# Tuning a nanobody against a B12-binding domain-containing protein

A phenylalanine sits on the helical surface of our target, a B12-binding domain-containing protein from Desulfosporosinus, and the starting nanobody gathers nonpolar side chains around it. All structures and outcomes here are computed rather than measured, so read every effect on binding as a prediction.

Target: MSNYYEEISQNVITGQLDRVTQLTQQAIDAGNDPVEIINQGLILGMSVVGARFKSGQMFVPEVLMSARSMTAGMDMVKPLILSEDIPS

Starting nanobody: QVQLVESGGGLVQAGGSLRLSCTASGYTGSFELVAWYRQAPGKERELVAAIILYNIRVYADSVKGRFTISRDNTKNTVSLQMDSLKPEDTAVYYCNAPGLRSDTGSFLEFWGQGTQVTVSS

Predicted complex (target, then binder):
Amino acid sequence: MSNYYEEISQNVITGQLDRVTQLTQQAIDAGNDPVEIINQGLILGMSVVGARFKSGQMFVPEVLMSARSMTAGMDMVKPLILSEDIPS
Amino acid sequence: QVQLVESGGGLVQAGGSLRLSCTASGYTGSFELVAWYRQAPGKERELVAAIILYNIRVYADSVKGRFTISRDNTKNTVSLQMDSLKPEDTAVYYCNAPGLRSDTGSFLEFWGQGTQVTVSS
């Protein structure tokens, strides 16, 4: 599916850690830009969580599961960015 | 035992600034969610600001643009910078950290004792 970012965001919102890692790996394997996976998938999902927490539509346990789901995806993607050397 | 210690409260004139700090003692890990709440006399406790992970920040509408929450993992400290203070910001401010992970999957919740902020007109 070419819409990995939307699916990643949705599964971050719902706290589906295993699904986030699966979709993140699929996005990587499909050649998506690691920076876009982070910004358009993972972080965007957590921004929705933050808004729902503010409005009382999500509770602390749900927010924490979303945070952990995002962290799992982030841990997969960040090494791909860090492997791009920036010579000094 | 894990304790949250608030500091930085006090008396300030309207338009002034204060910086609150919340430091965890007895725990060297990081919190996934830290929030500031406040309670004025005769009112219910309300969310002021929260930081989720390192950089997802949430603000109540009444403080947006005036307050800034930030995190310093090297000191295990979360701070609330309060600028352009108004008399209606007068309250006891509480730090809350429900994000301490337990190895059993349970979530632990900690509250500070509160720090008074008084803004005179």

Numbering is sequential along each chain, with no antibody scheme. That phenylalanine, target Phe53, meets binder Leu33, Leu47 and Ala50. Binder Glu32 and Asp61 form salt bridges with target Arg68 and Lys54, respectively. Each design alters the parent, the best nanobody so far, in its binding loops, CDR1 to CDR3.

Design 1. Carrying V58I and R101D, the modeled complex appears less stable than the parent's. In CDR2, Ile58 keeps valine's contacts with target Gly50 and Lys54, while CDR3 position 101 has no steady partner either way. Binder Leu33 and Ile52 lose target Val60 and Val63, suggesting a shifted fit that either substitution could cause.

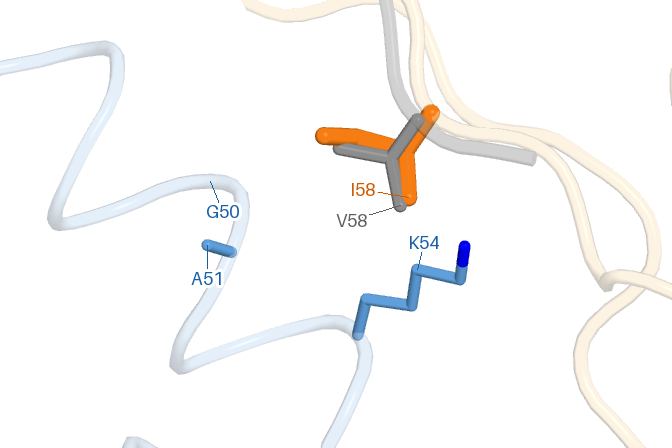
V58I beside target Gly50 and Lys54, with the old side chain gray, the new one orange and target residues blue. The close-ups each come from a single predicted structure, whose polar contacts are dashed; the text goes by what most predictions agree on, which may be fewer bonds.

Design 2. The predicted consequence of A50L and I52V is greatly weakened binding. In the parent's CDR2, Ala50 rests against target Phe53, and Ile52 against target Met46 and Val63. The variant cannot be placed reliably, so crowding of the phenylalanine by the larger leucine is only a guess.

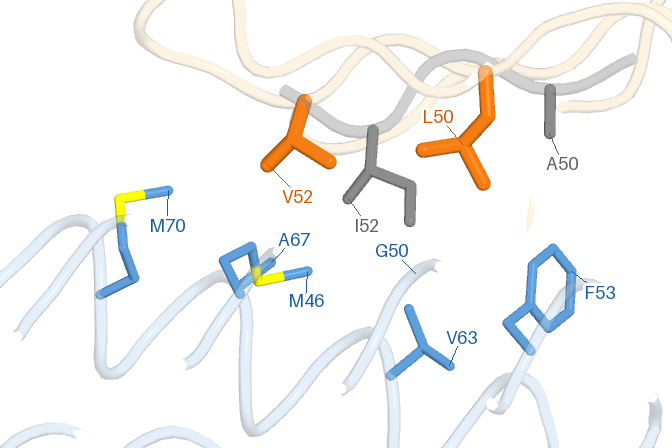
A50L and I52V with target Met46, Phe53 and Val63.

Design 3. The L33S, A50V, I52Y and R101D variant should bind far less tightly than the parent. The first three substitutions replace side chains that cover target Met46, Phe53, Val60 and Val63. No dependable binding geometry emerges, perhaps because a small polar serine and two bulkier neighbors no longer match this nonpolar patch.

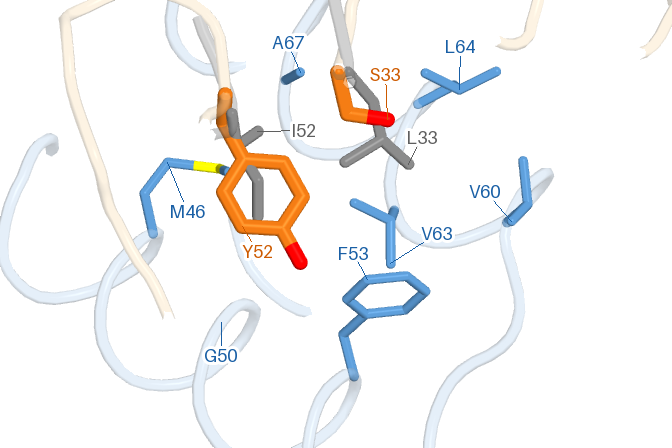
I52Y and L33S, laid onto the parent's pose, near target Met46, Phe53 and Val60.

Design 4. The A50R and F107Q variant's predicted grip is far looser than before. A long, charged side chain replaces the alanine beside target Phe53, and a polar amide replaces the CDR3 ring lying on target Pro61 and Leu64. Both plausibly suit these oily surfaces poorly, though the variant's placement is too uncertain to tell.

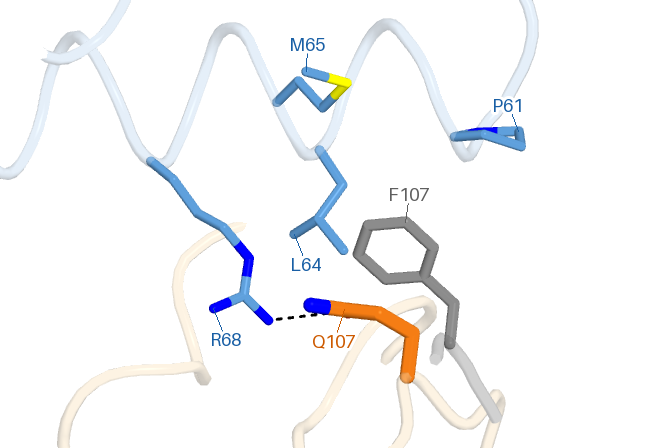
F107Q near target Pro61 and Leu64.

Design 5. For the G99T variant, the interface is predicted to bind better. In CDR3, Gly99 only grazes target Leu64, whereas Thr99 hydrogen-bonds to target Arg68, and the backbone of binder Leu100 now does too. Threonine adds a hydroxyl and restricts backbone motion, which may help position the loop. This becomes the parent.

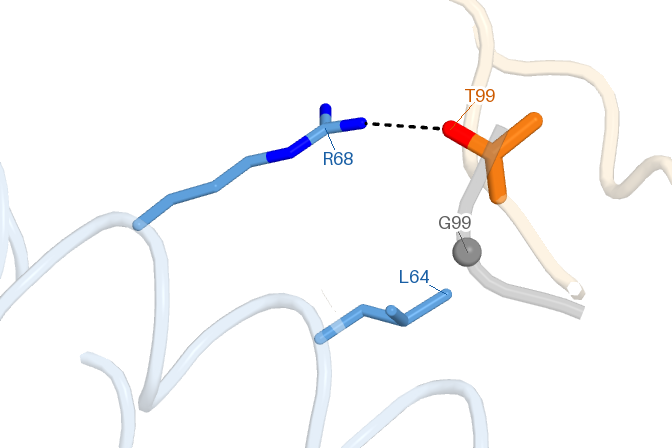
G99T with target Leu64 and Arg68.

Design 6. Under L53W, N55F, V58A and T99Y, computed binding is much worse. In CDR2, Trp53 hydrogen-bonds to target Thr71 and Phe55 reaches target Ile43. However, binder Ala58 scarcely reaches target Gly50 and Lys54, and binder Tyr99 lacks threonine's bond to target Arg68. The losses seem to outweigh the new contacts.

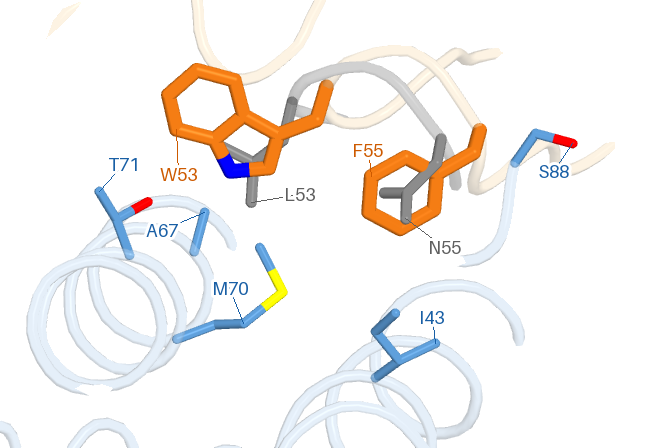
L53W and N55F near target Ile43, Met70 and Thr71.

Design 7. Carrying E32L, the modeled complex appears less stable than the parent's. This CDR1 leucine adds packing against target Leu64 but cannot keep glutamate's salt bridge to target Arg68. Binder Leu100 also loses its backbone bond to that arginine and its contact with target Met65. In this parent, the added packing apparently does not repay those losses.

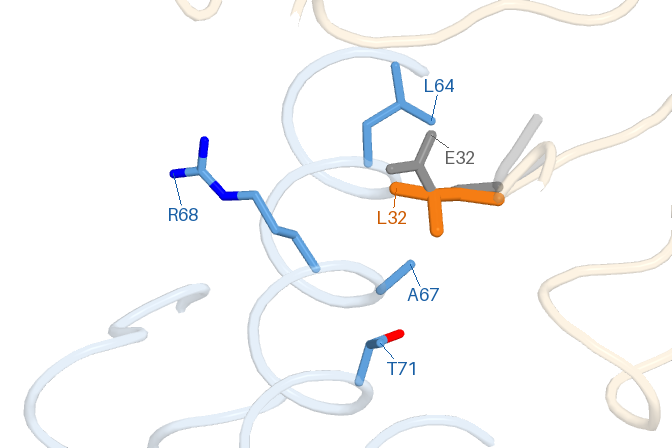
E32L beside target Leu64, Ala67 and Arg68.

Design 8. The expected consequence of E32Y, L33Y, I56S and L100Y is sharply weakened binding. The substitutions remove the acid paired with target Arg68, shorten the side chain on target Met46, and swap rings for the leucines on target Phe53 and Leu64. Without a trustworthy model of the complex, the cause stays open.

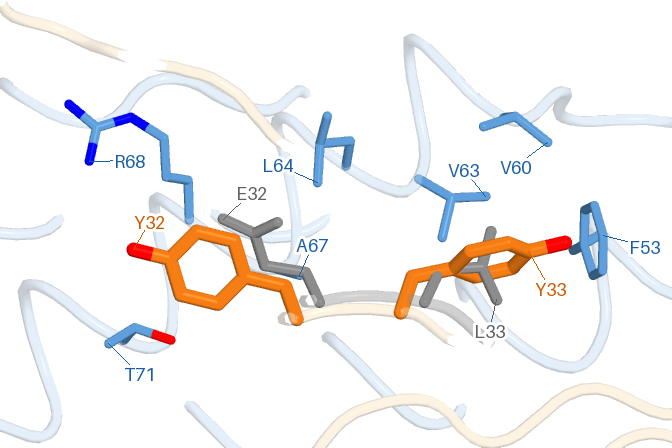
E32Y and L33Y with target Phe53, Val60 and Arg68.

Design 9. The E32R variant should bind less tightly than the parent. Binder Arg32 still lies against target Ala67 and Arg68, but like charges now replace the salt bridge. As with leucine here, binder Leu100 loses its backbone bond to target Arg68, suggesting that glutamate helps hold the arginine in position.

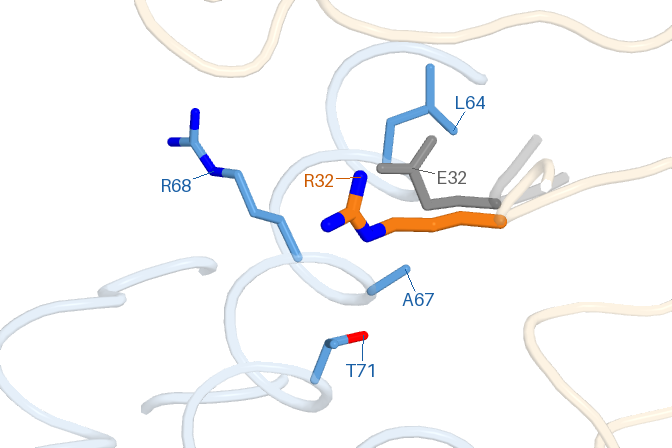
E32R beside target Ala67 and Arg68.

Design 10. The I52L and F107V variant's predicted grip is tighter than before. Both positions actually touch less: binder Leu52 only brushes target Met46, Gly50 and Val63, and binder Val107 keeps just target Pro61. Meanwhile, binder Tyr54 settles onto target Ile43, Met70 and Met74, so the benefit may come from repacking elsewhere. Both substitutions carry forward.

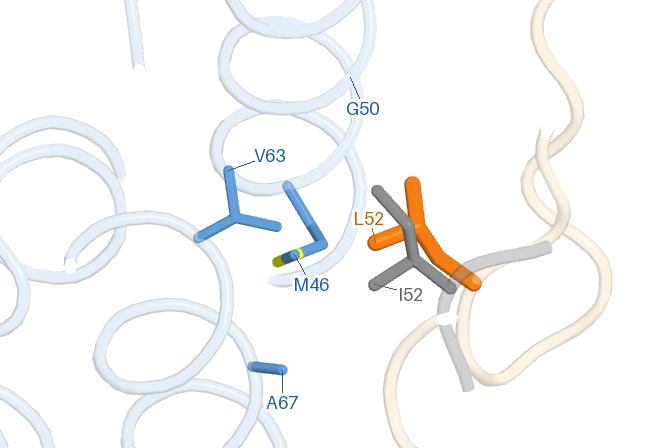
I52L among target Met46, Gly50 and Val63.

Design 11. For the I56V variant, the interface is expected to bind about as before. Either CDR2 side chain rests on target Met46, so isoleucine's extra carbon seems dispensable, although binder Tyr54 loses target Ile43. The parent stays.

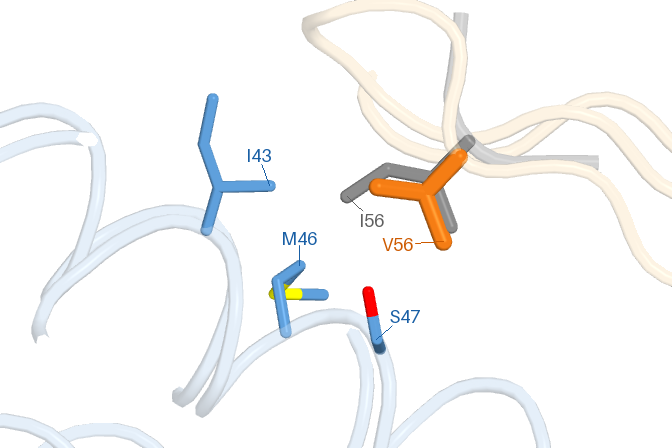
I56V near target Ile43, Met46 and Ser47.

Design 12. Under E32R, L33M, Y59D and P98F, predicted binding is much worse. Binder Met33 broadens its packing, Phe98 stays on target Val60, and binder Asp59 retains the hydrogen bond to target Lys54, which uses the backbone. Likelier liabilities are the lost salt bridge to target Arg68 and the departure of binder Leu100 from target Leu64 and Met65.

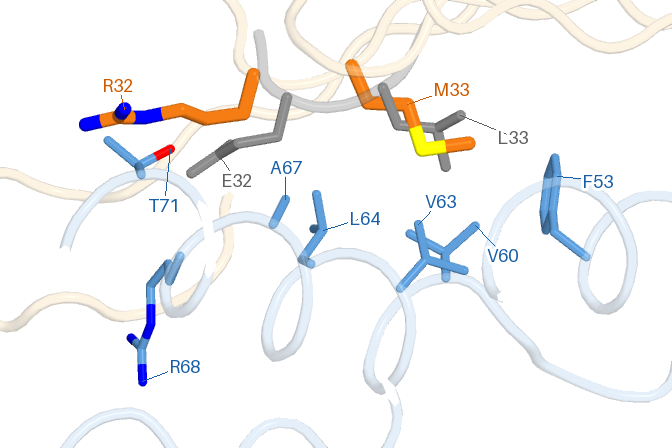
L33M and E32R with target Phe53, Leu64 and Arg68.

Design 13. Carrying L52Y, Y54F, V58R and T99L, the modeled complex appears far less stable than the parent's. Binder Val58 normally touches target Gly50 and Lys54, where arginine could bring crowding and charge repulsion. Tyrosine may also be too large for binder position 52. No convincing arrangement of the chains is available to check either idea.

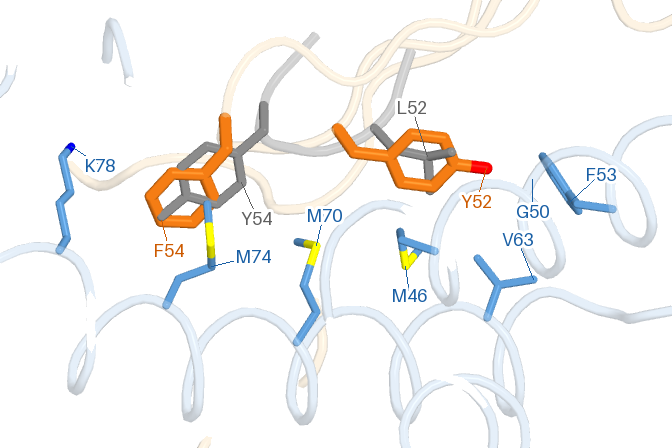
Y54F and L52Y near target Met46, Val63, Met70 and Met74.

Design 14. The predicted consequence of E32L, N55Y, I56V and P98A is strengthened binding. Binder Asn55 has no steady partner, but Tyr55 takes over target Met70 and Met74 from binder Tyr54. Binder Leu32 trades the salt bridge for target Leu64, binder Ala98 moves from target Val60 to that same leucine, and binder Val56 adds target Ser47. Alone in earlier parents, E32L is unfavorable and I56V neutral, so their companions or context probably matter. All four enter the new parent.

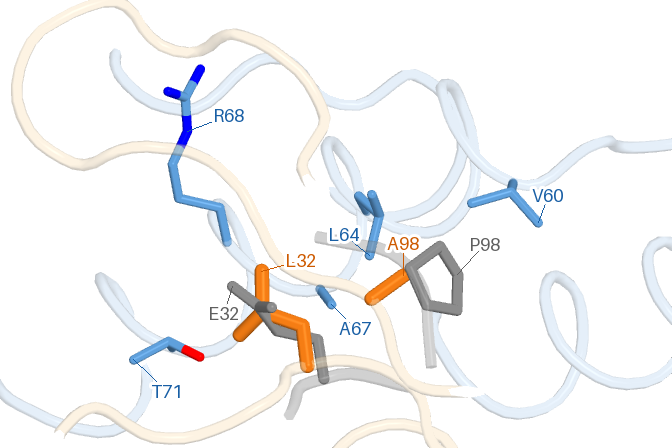
E32L and P98A with target Val60, Leu64 and Ala67.

Design 15. The Y55D variant should bind less tightly than the parent. Binder Asp55 makes no lasting contact, and although binder Tyr54 returns to target Met70 and Met74, binding is not predicted to recover. Methionines pack well against aromatic rings, which probably explains why a short, charged side chain does worse here.

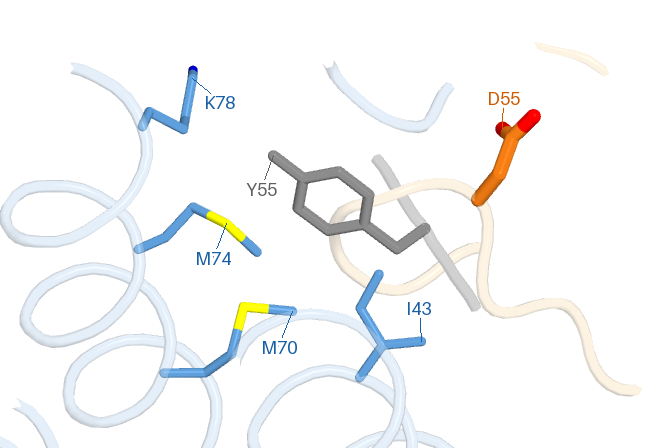
Y55D near target Met70 and Met74.

Design 16. The L33M, L52R, Y55H and E109G variant's computed grip is far looser than before. The parent's Leu52 nestles among target Met46, Val49 and Val63, where burying arginine's charge would probably be costly. With four substitutions and no reliable bound structure, that remains a suspicion.

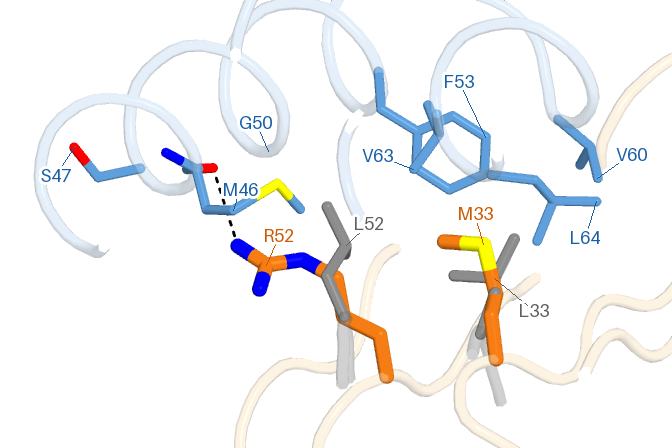
L52R and L33M with target Met46, Phe53 and Val63.

Design 17. For the G105L variant, the interface is predicted to bind much as the parent's does. In CDR3, Leu105 leans on target Arg68, which glycine hardly reaches, and binder Leu52 and Tyr55 gain contacts too. The contacts do not explain why no benefit follows, and the parent is kept.

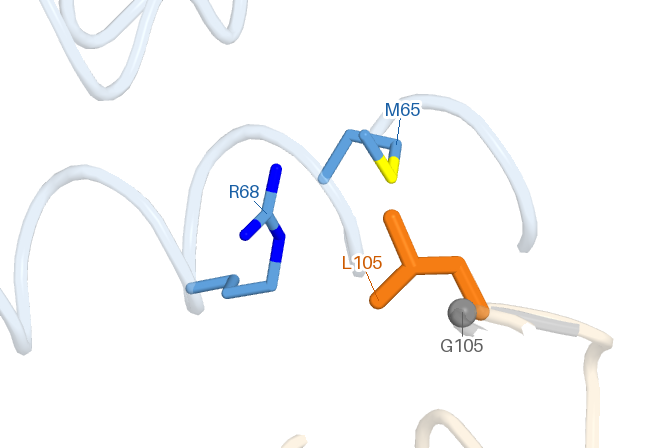
G105L beside target Met65 and Arg68.

Design 18. Under L32M and L52N, modeled binding is worse. Binder Met32 keeps leucine's contacts and adds target Arg68. Binder Asn52, however, gives up close packing with target Met46, Val49 and Val63, and binder Leu53 leaves target Ala67 and Met70. A polar amide on this nonpolar patch is the likelier cause, though it is not tested alone.

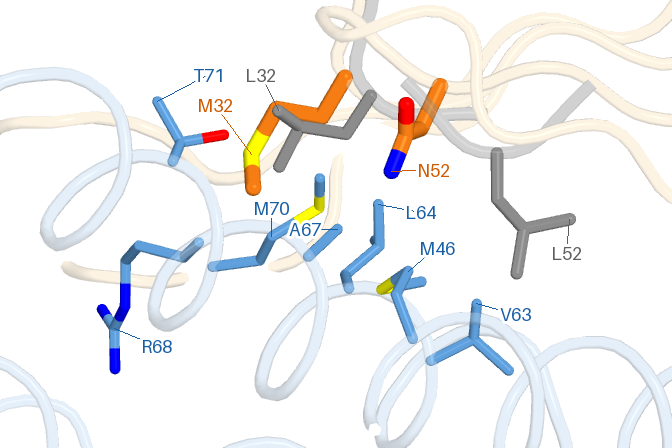
L32M and L52N near target Met46, Val63 and Arg68.

Design 19. Carrying S102P, the modeled complex appears about as stable as the parent's. Neither serine nor proline at this CDR3 position steadily engages the target, and the loop seems to tolerate the stiffer residue. The substitution is not kept.

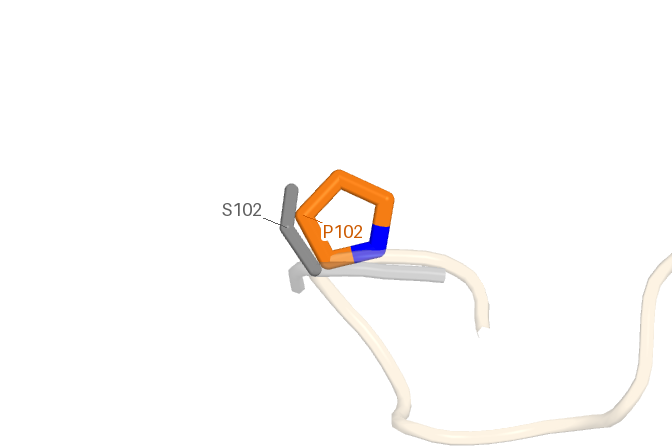
S102P, with no target residue close enough to draw.

The best overall is design 14, predicted to bind far better than the starting nanobody. It carries E32L, I52L, N55Y, I56V, P98A, G99T and F107V.

Final nanobody: QVQLVESGGGLVQAGGSLRLSCTASGYTGSFLLVAWYRQAPGKERELVAAILLYYVRVYADSVKGRFTISRDNTKNTVSLQMDSLKPEDTAVYYCNAATLRSDTGSVLEFWGQGTQVTVSS

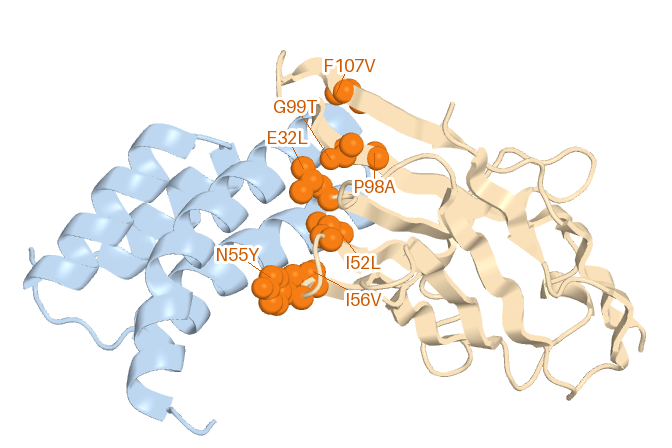
The final complex, with the target pale blue, the binder pale orange and side chains that differ from the start as orange spheres.

Against this target, the predictions favor a largely nonpolar surface of modestly sized side chains. Keep binder Leu33, Leu47 and a small Ala50 around target Phe53, a leucine at binder position 52 against target Met46, Val49 and Val63, and a tyrosine at binder position 55 over target Met70 and Met74. Binder Leu53, Val56 and Val58 extend that surface, while binder Leu32, Ala98, Leu100 and Val107 surround target Leu64.

Target Lys54 takes a salt bridge from binder Asp61 and a backbone hydrogen bond from binder Tyr59. Threonine is favored over glycine at binder position 99, although its bond to target Arg68 does not persist in the final model. The salt bridge to that arginine is given up profitably only alongside other substitutions.

The predictions disfavor aspartate at binder position 55 and arginine at 32. They also disfavor designs with larger residues at 50, or aromatic, polar or charged ones at 52, although that evidence comes entirely from combined substitutions.